User: The target is a dATP/dGTP diphosphohydrolase N-terminal domain-containing protein from a marine sediment metagenome.

Target sequence: MSREQILNGISVERNRQDGLWGNDFDDKNTPNDWVAYVNNYLAQGAYDGRSEEYTVEKFRIALVKAATICVAAIEAIDRNGKCADRHYDKKENETILEEN

Starting nanobody, numbered sequentially along the chain: DVQLVESGGGVVQPGGSLRLSCVASGYAVSKYIMGWYRQAPGKEREKVAHIFPNGATSYADSAKGRFTISRDESKNTVYLQMNSLRPEDTAAYYCRAVNIFTDGDYWGQGTLVTVSS

Modelled complex:
């Protein structure tokens, strides 16, 4: 595939992701969250090589997904001027269980 | 496979409250985008709320201020607290888990909520 075809493939995958969860998820990720997601995709592509079927196709898919997450992160930064603040998100989400 | 089991649905009067539970097995709820969706008769399934791996939440406009999503990692359970219920909240409510890394997309069986006087 040409570079243009590869970039178009990333764009298609980015649109599919946006249909699953949208900007609400992307806008709440901290820099560490984005790094962790990219690293997880890359590790998936490498990890299967020893005791499982590794293929260059699985590695290529991992690379495309990692690149797509990078695109989502850049879009969120450009939209918001910054990444989300971890402390606000954490406190909002921890308190509901005792009302049971 | 991930299994999601909802409970807590029922019949309630307008203005009432219900708490839905979704017990997950096979995977930790903190690793997924967990959500509640609903489908009223004759309508498309729609998002109600999400809770993300980092603990952040998102709500549909119709749910904001009335519904609260939360999770208890020790019980591997996600909740939807629904307050100030209205007849238009009548629907089947579904728990959903999305694994962003495998594209895993799992749904529970649904629990029925009926709001009527």
């Amino acid at each position: 595939m040409s570079r243009e075809q590869i970039l178009n493939g990333i764009s298609v995958e980015r649109n599919r992701q946006d249909g699953l969860w949208g900007n609400d998820f992307d806008d709440k990720n901290t820099p560490n969250d984005w790094v962790a997601y990219v690293n997880n995709y890359l590790a998936q592509g490498a990890y299967d090589g020893r005791s499982e079927e590794y293929t260059v196709e699985k590695f290529r898919i991992a690379l495309v997904k990692a690149a797509t997450i990078c695109v989502a992160a850049i879009e969120a930064i450009d939209r918001n001027g910054k990444c989300a603040d971890r402390h606000y998100d954490k406190k909002e989400n921890e308190t509901i269980l005792e009302e049971n | 496979d991930v299994q999601l089991v909802e409970s807590g649905g029922g019949v309630v009067q307008p203005g009432g409250s219900l708490r839905l539970s979704c017990v997950a097995s096979g995977y930790a709820v903190s690793k997924y985008i967990m959500g509640w969706y609903r489908q009223a008769p004759g309508k498309e399934r729609e998002k109600v709320a999400h809770i993300f791996p980092n603990g952040a939440t998102s709500y549909a406009d119709s749910a904001k201020g009335r519904f609260t999503i939360s999770r208890d990692e020790s019980k591997n359970t996600v909740y939807l607290q629904m307050n100030s219920l209205r007849p238009e909240d009548t629907a089947a409510y579904y728990c959903r888990a999305v694994n962003i890394f495998t594209d895993g997309d799992y749904w529970g069986q649904g629990t029925l909520v009926t709001v009527s006087s």

Advisor: All structures and outcomes here are computed, with each effect judged from a predicted interface and none measured in a lab.

User: The first step edits the binder's CDR2, F to L at position 52. What happens?

Advisor: It is predicted to bind far worse. In the parent sequence, F52 rests against D24 and F25 on a target helix, whereas the leucine variant has no reliable placement. Leucine is still hydrophobic, so the broad, flat ring may be what matters.

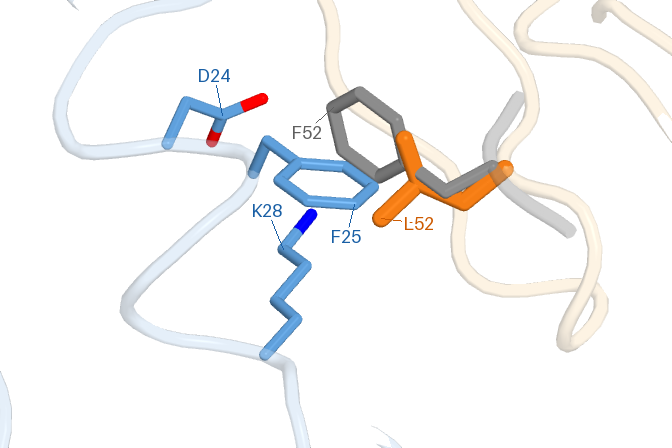
F to L at position 52 near target D24, F25 and K28, with the old side chain gray, the new one orange and target residues blue. Only one of the repeated predictions is pictured each time, with dashes for its possible hydrogen bonds; only those that persist from model to model count as bonds in the text.

User: What about A to S at position 56, also in CDR2?

Advisor: The modelled interface is essentially unchanged. Serine lies against target K28 just as alanine does, suggesting room for a small hydroxyl but no benefit from it. The parent sequence stays.

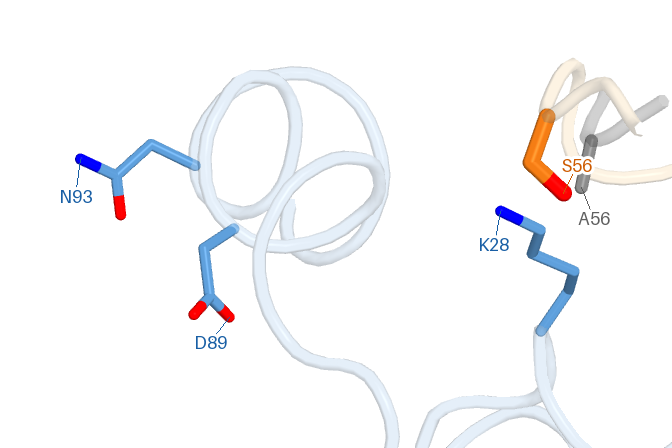
A to S at position 56, with target K28, D89 and N93.

User: And I to Y at position 100, in CDR3?

Advisor: This is expected to reduce affinity sharply. I100 nestles among target W21, F25 and Y37, and its backbone hydrogen-bonds to Y41. With tyrosine, no dependable complex emerges, perhaps because the long, rigid ring cannot fit that aromatic cluster.

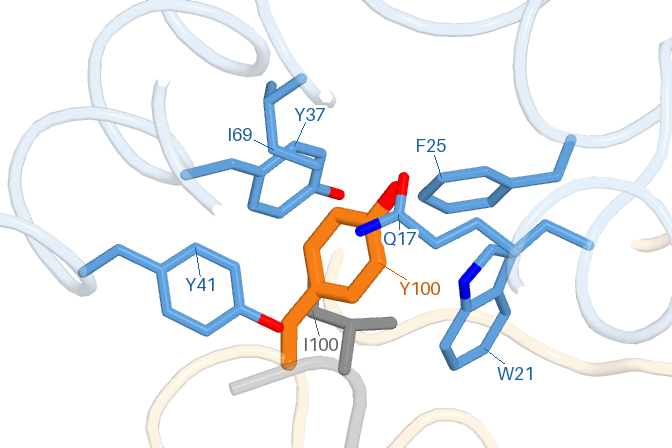
I to Y at position 100, among target W21, F25, Y37 and Y41.

User: How does F to Q at position 52 fare?

Advisor: It is predicted to impair binding. The binder's placement becomes uncertain, and a flexible polar amide is probably a poor substitute for the ring that meets target D24 and F25.

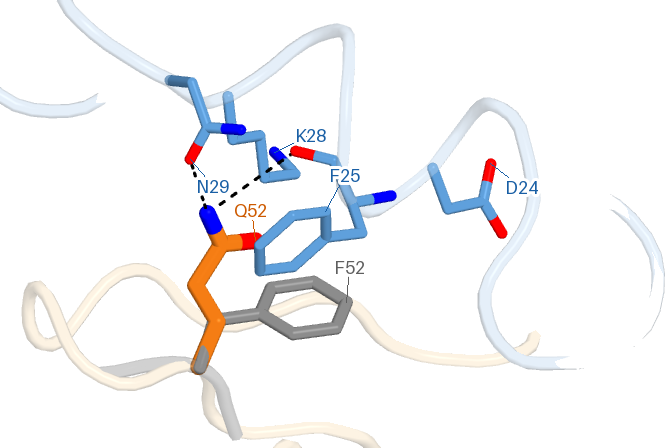
F to Q at position 52, near target D24, F25, K28 and N29.

User: What does F to Y at position 101, in CDR3, do?

Advisor: Predicted binding stays about level. F101 touches target Y37, N40 and Y41, and tyrosine keeps Y37 and N40. The backbone hydrogen bond from binder T57 to target K28 also disappears, apparently at little cost. The edit is not kept.

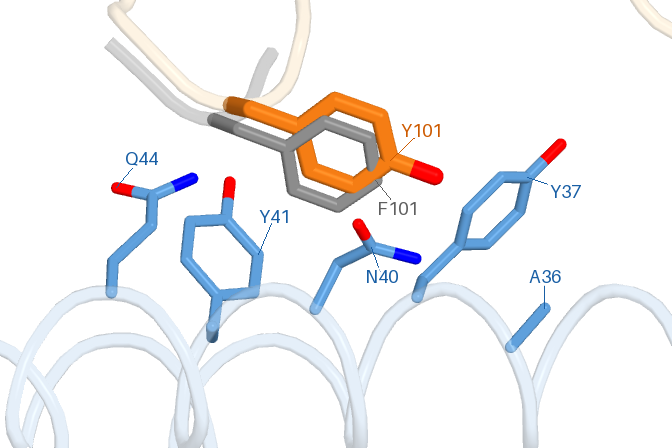
F to Y at position 101, beside target Y37, N40 and Y41.

User: Next is A to V at position 56.

Advisor: The modelled interface deteriorates greatly. Alanine's contact with target K28 gives way to a complex that cannot be placed with confidence. Since serine is tolerated, valine's branched bulk may be too much for this spot.

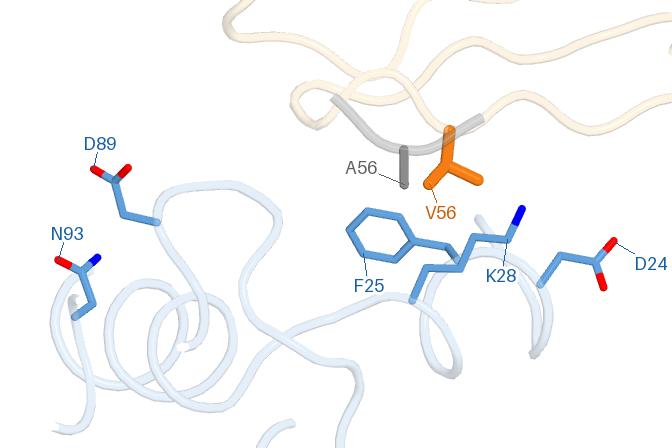
A to V at position 56, with target D24, F25 and K28.

User: What about R to V at position 96, at the base of CDR3?

Advisor: The variant is predicted to bind much worse, with no settled arrangement on the target. R96 only grazes target L20, so its contacts do not explain a loss this large. It may help support the binder's own loop.

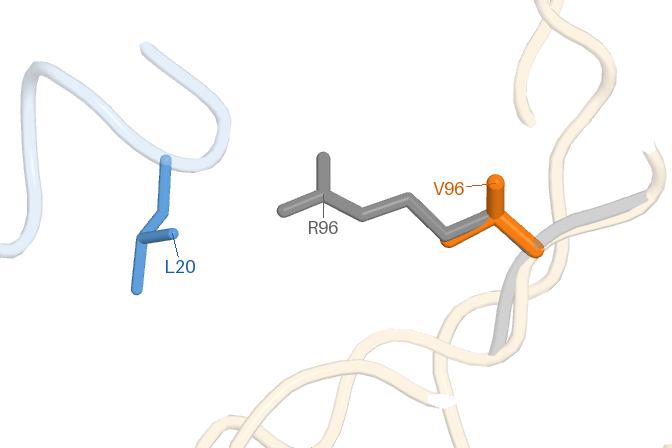
R to V at position 96 near target L20, with the variant laid onto the earlier design's pose.

User: And S to D at position 58, in CDR2?

Advisor: That is expected to reduce affinity. S58 sits against target D24 and hydrogen-bonds to it, while the aspartate variant finds no convincing fit. Placing a negative charge beside D24 plausibly turns attraction into repulsion.

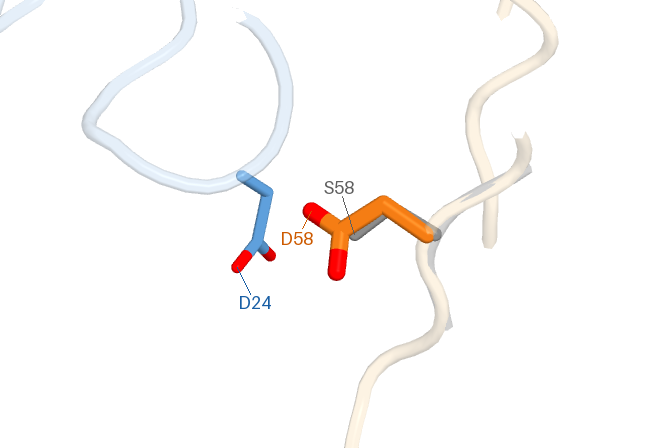
S to D at position 58 near target D24, with the variant overlaid on the earlier design's pose.

User: In CDR1, what follows from A to P at position 28?

Advisor: Expected affinity hardly moves. Neither residue makes lasting contact with the target, and losing the backbone hydrogen bond between binder T57 and target K28 again seems harmless. The parent sequence is retained.

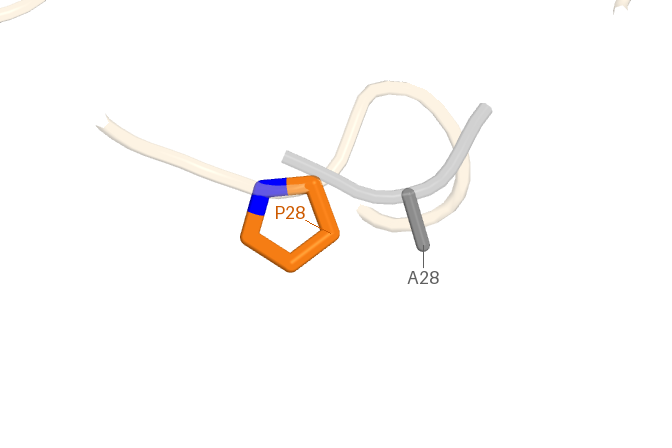
A to P at position 28, with no target residue close enough to draw.

User: How about F to M at position 52?

Advisor: It is predicted to impair binding severely, leaving the binder's position unresolved. Methionine is greasy and adaptable, but presumably lacks the rigid face that phenylalanine presents to target D24 and F25.

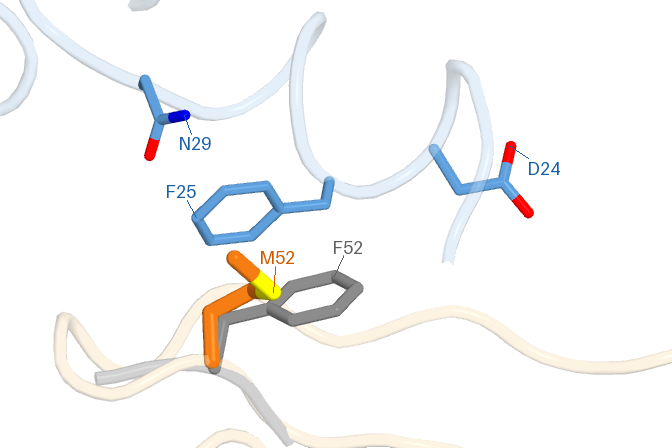
F to M at position 52 near target D24, F25 and N29, with the variant laid onto the earlier design's pose.

User: And F to V at position 52?

Advisor: The modelled interface deteriorates badly, and no trustworthy placement remains. Valine is probably too short to cover target D24 and F25 as the ring does.

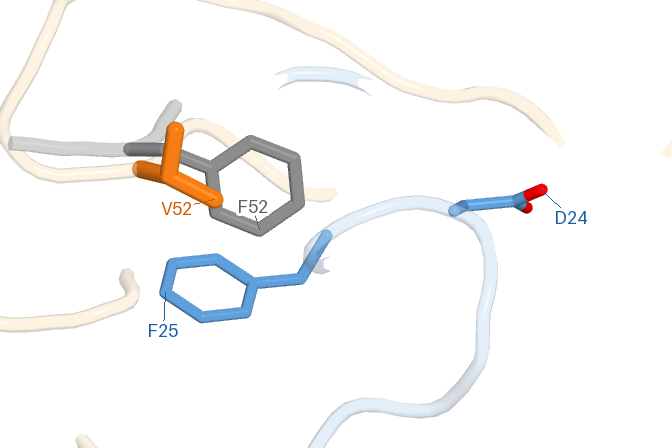
F to V at position 52, beside target D24 and F25.

User: What does F to H at position 52 give?

Advisor: This too is predicted to bind far worse, without a well-defined complex. Histidine is flat and aromatic, but smaller and more polar. Taken together, the edits here suggest that the surface at target D24 and F25 needs both phenylalanine's shape and its hydrophobicity.

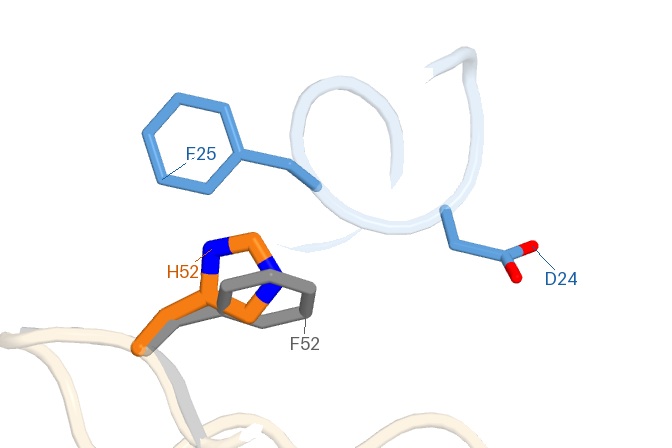
F to H at position 52 near target D24 and F25, with the variant overlaid on the earlier design's pose.

User: What happens with Y to L at position 32, in CDR1?

Advisor: The modelled interface improves greatly, and this becomes the parent sequence. Neither tyrosine nor leucine touches the target steadily, so the effect appears indirect. Binder H50 gains a hydrogen bond to target D24, binder R96 gains one to the backbone of target L20, and binder D103 settles against target R16. The link from binder T57 to target K28 is lost. The smaller side chain may let the binding loops seat differently.

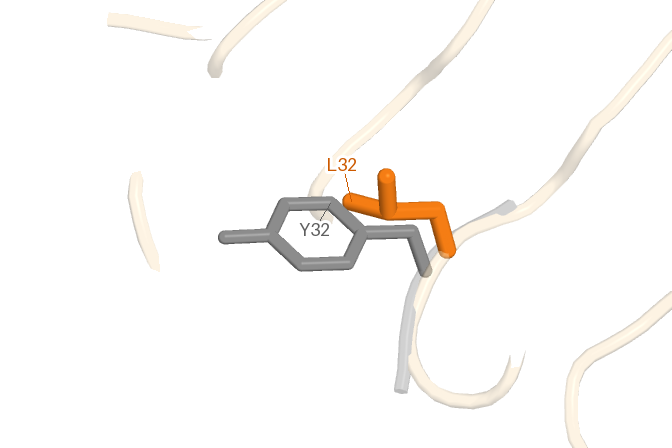
Y to L at position 32, with no target residue near enough to show.

User: Next door, what about I to L at position 33?

Advisor: It is expected to reduce affinity greatly relative to the new parent sequence. I33 contacts target W21 and F25, but leucine meets L20 and W21, and the binder shifts. Binder F52 leaves target D24 and K28 for W21, binder P53 moves against W21 and F25, and binder H50 loses its hydrogen bond to D24. The two residues are isomers, so the position of the branch likely sets the fit.

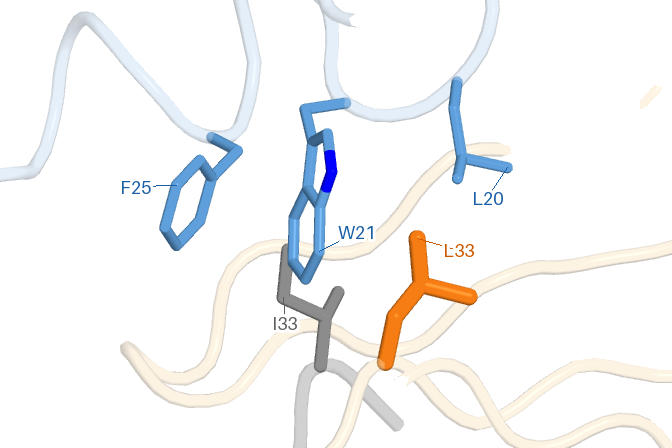
I to L at position 33, with target L20, W21 and F25.

User: And P to M at position 53, in CDR2?

Advisor: This is predicted to bind better, and it joins L32 in the parent sequence. Proline only brushes target F25, whereas methionine lies against both F25 and Y37. Its long, flexible, nonpolar chain seems to cover aromatic surface beyond proline's reach.

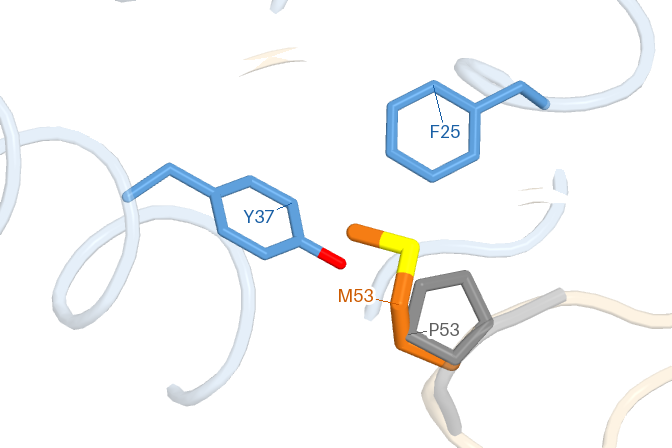
P to M at position 53, beside target F25 and Y37.

User: What does D to P at position 105, in CDR3, do?

Advisor: The modelled interface deteriorates sharply. D105 rests against target L20, which proline scarcely reaches, and binder V98 loses its L20 contact too. Binder D103 is no longer close to the like-charged target E13, but any relief is apparently outweighed. Proline's constrained backbone may distort the loop.

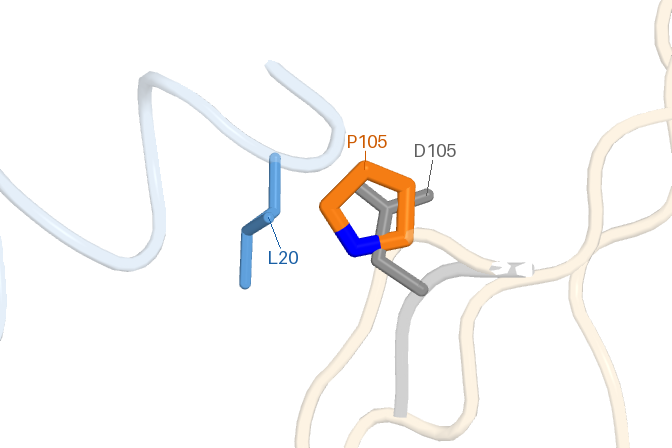
D to P at position 105, near target L20.

User: How does R to M at position 96 turn out?

Advisor: It is predicted to impair binding heavily. In this parent sequence R96 hydrogen-bonds to the backbone of target L20, which methionine's side chain cannot do, and the variant has no reliable placement. Valine's loss comes before that bond appears, so arginine may also have a structural role.

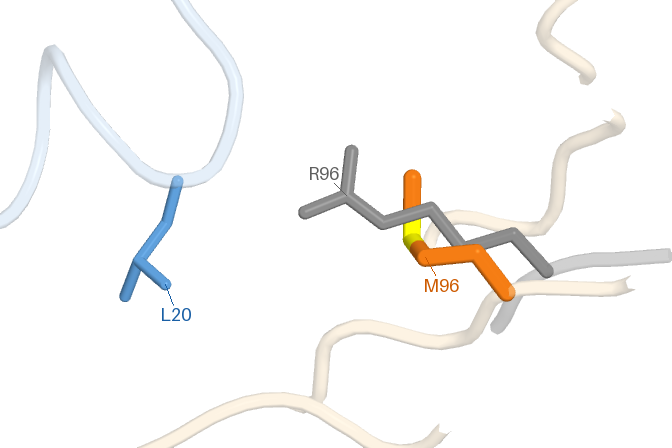
R to M at position 96 near target L20, with the variant laid onto the earlier design's pose.

User: What about S to R at position 58?

Advisor: The variant is predicted to bind much worse. Arginine keeps serine's contact with target D24 and adds a salt bridge to it, but also approaches the positive target K28. The binder shifts, and its H50 loses the hydrogen bond to D24. With aspartate also unfavorable, this site seems to suit a small, neutral residue.

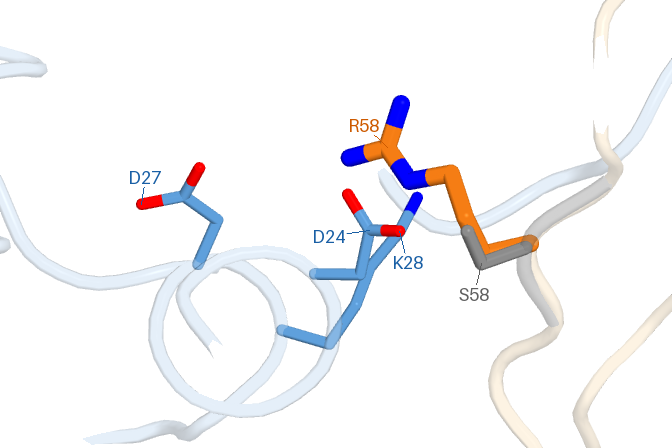
S to R at position 58 near target D24, D27 and K28, with the old binder laid onto the new pose.

User: And D to E at position 103, in CDR3?

Advisor: That is expected to reduce affinity, so aspartate stays. Both residues form salt bridges with target R16 and K65 while sitting near the negative E13, and glutamate also touches L20. These contacts do not explain the decline, though the longer chain may position its charge less well.

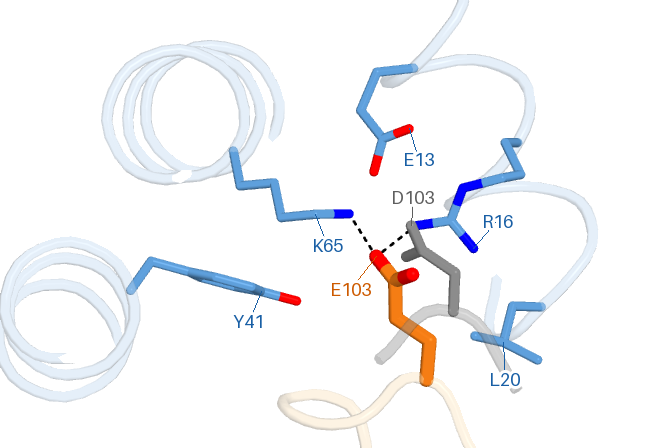
D to E at position 103, among target E13, R16, L20 and K65.

User: Which design is best overall?

Advisor: The one carrying Y to L at position 32 and P to M at position 53. It is predicted to bind far better than the start, although its modelled interface is only moderately confident.

Final sequence: DVQLVESGGGVVQPGGSLRLSCVASGYAVSKLIMGWYRQAPGKEREKVAHIFMNGATSYADSAKGRFTISRDESKNTVYLQMNSLRPEDTAAYYCRAVNIFTDGDYWGQGTLVTVSS

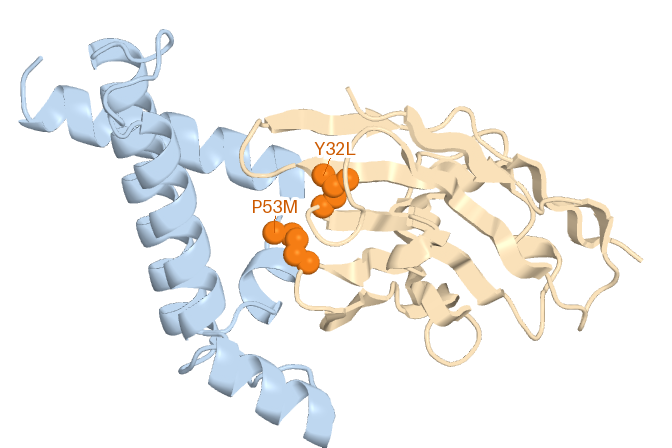
The whole final complex, with the target pale blue, the binder pale orange and side chains that differ from the start as orange spheres.

User: What does this target want from a binder?

Advisor: The predictions favor closely fitted hydrophobic side chains over the target's helical patch of W21, F25 and Y37. On the binder, that means isoleucine at 33 and 100, phenylalanine at 52 and methionine at 53. An aromatic ring at 101, either phenylalanine or tyrosine, covers target Y37 and N40.

Around that core, they favor the short acidic D103 facing target R16 and K65, and R96 and D105 beside target L20. Binder K47 and H50 engage target D24, and binder N54 hydrogen-bonds to target K28 and D33, though no edit tests those positions. Binder positions 56 and 58 do best small and uncharged, and leucine is preferred to tyrosine at 32 despite making no steady contact.

The predictions argue against replacing binder F52 or R96, adding bulk at 56 or 100, putting a charge at 58, or introducing proline at 105. Even conservative edits at 33 and 103 are expected to reduce affinity, so shape and reach appear to matter as much as chemical class.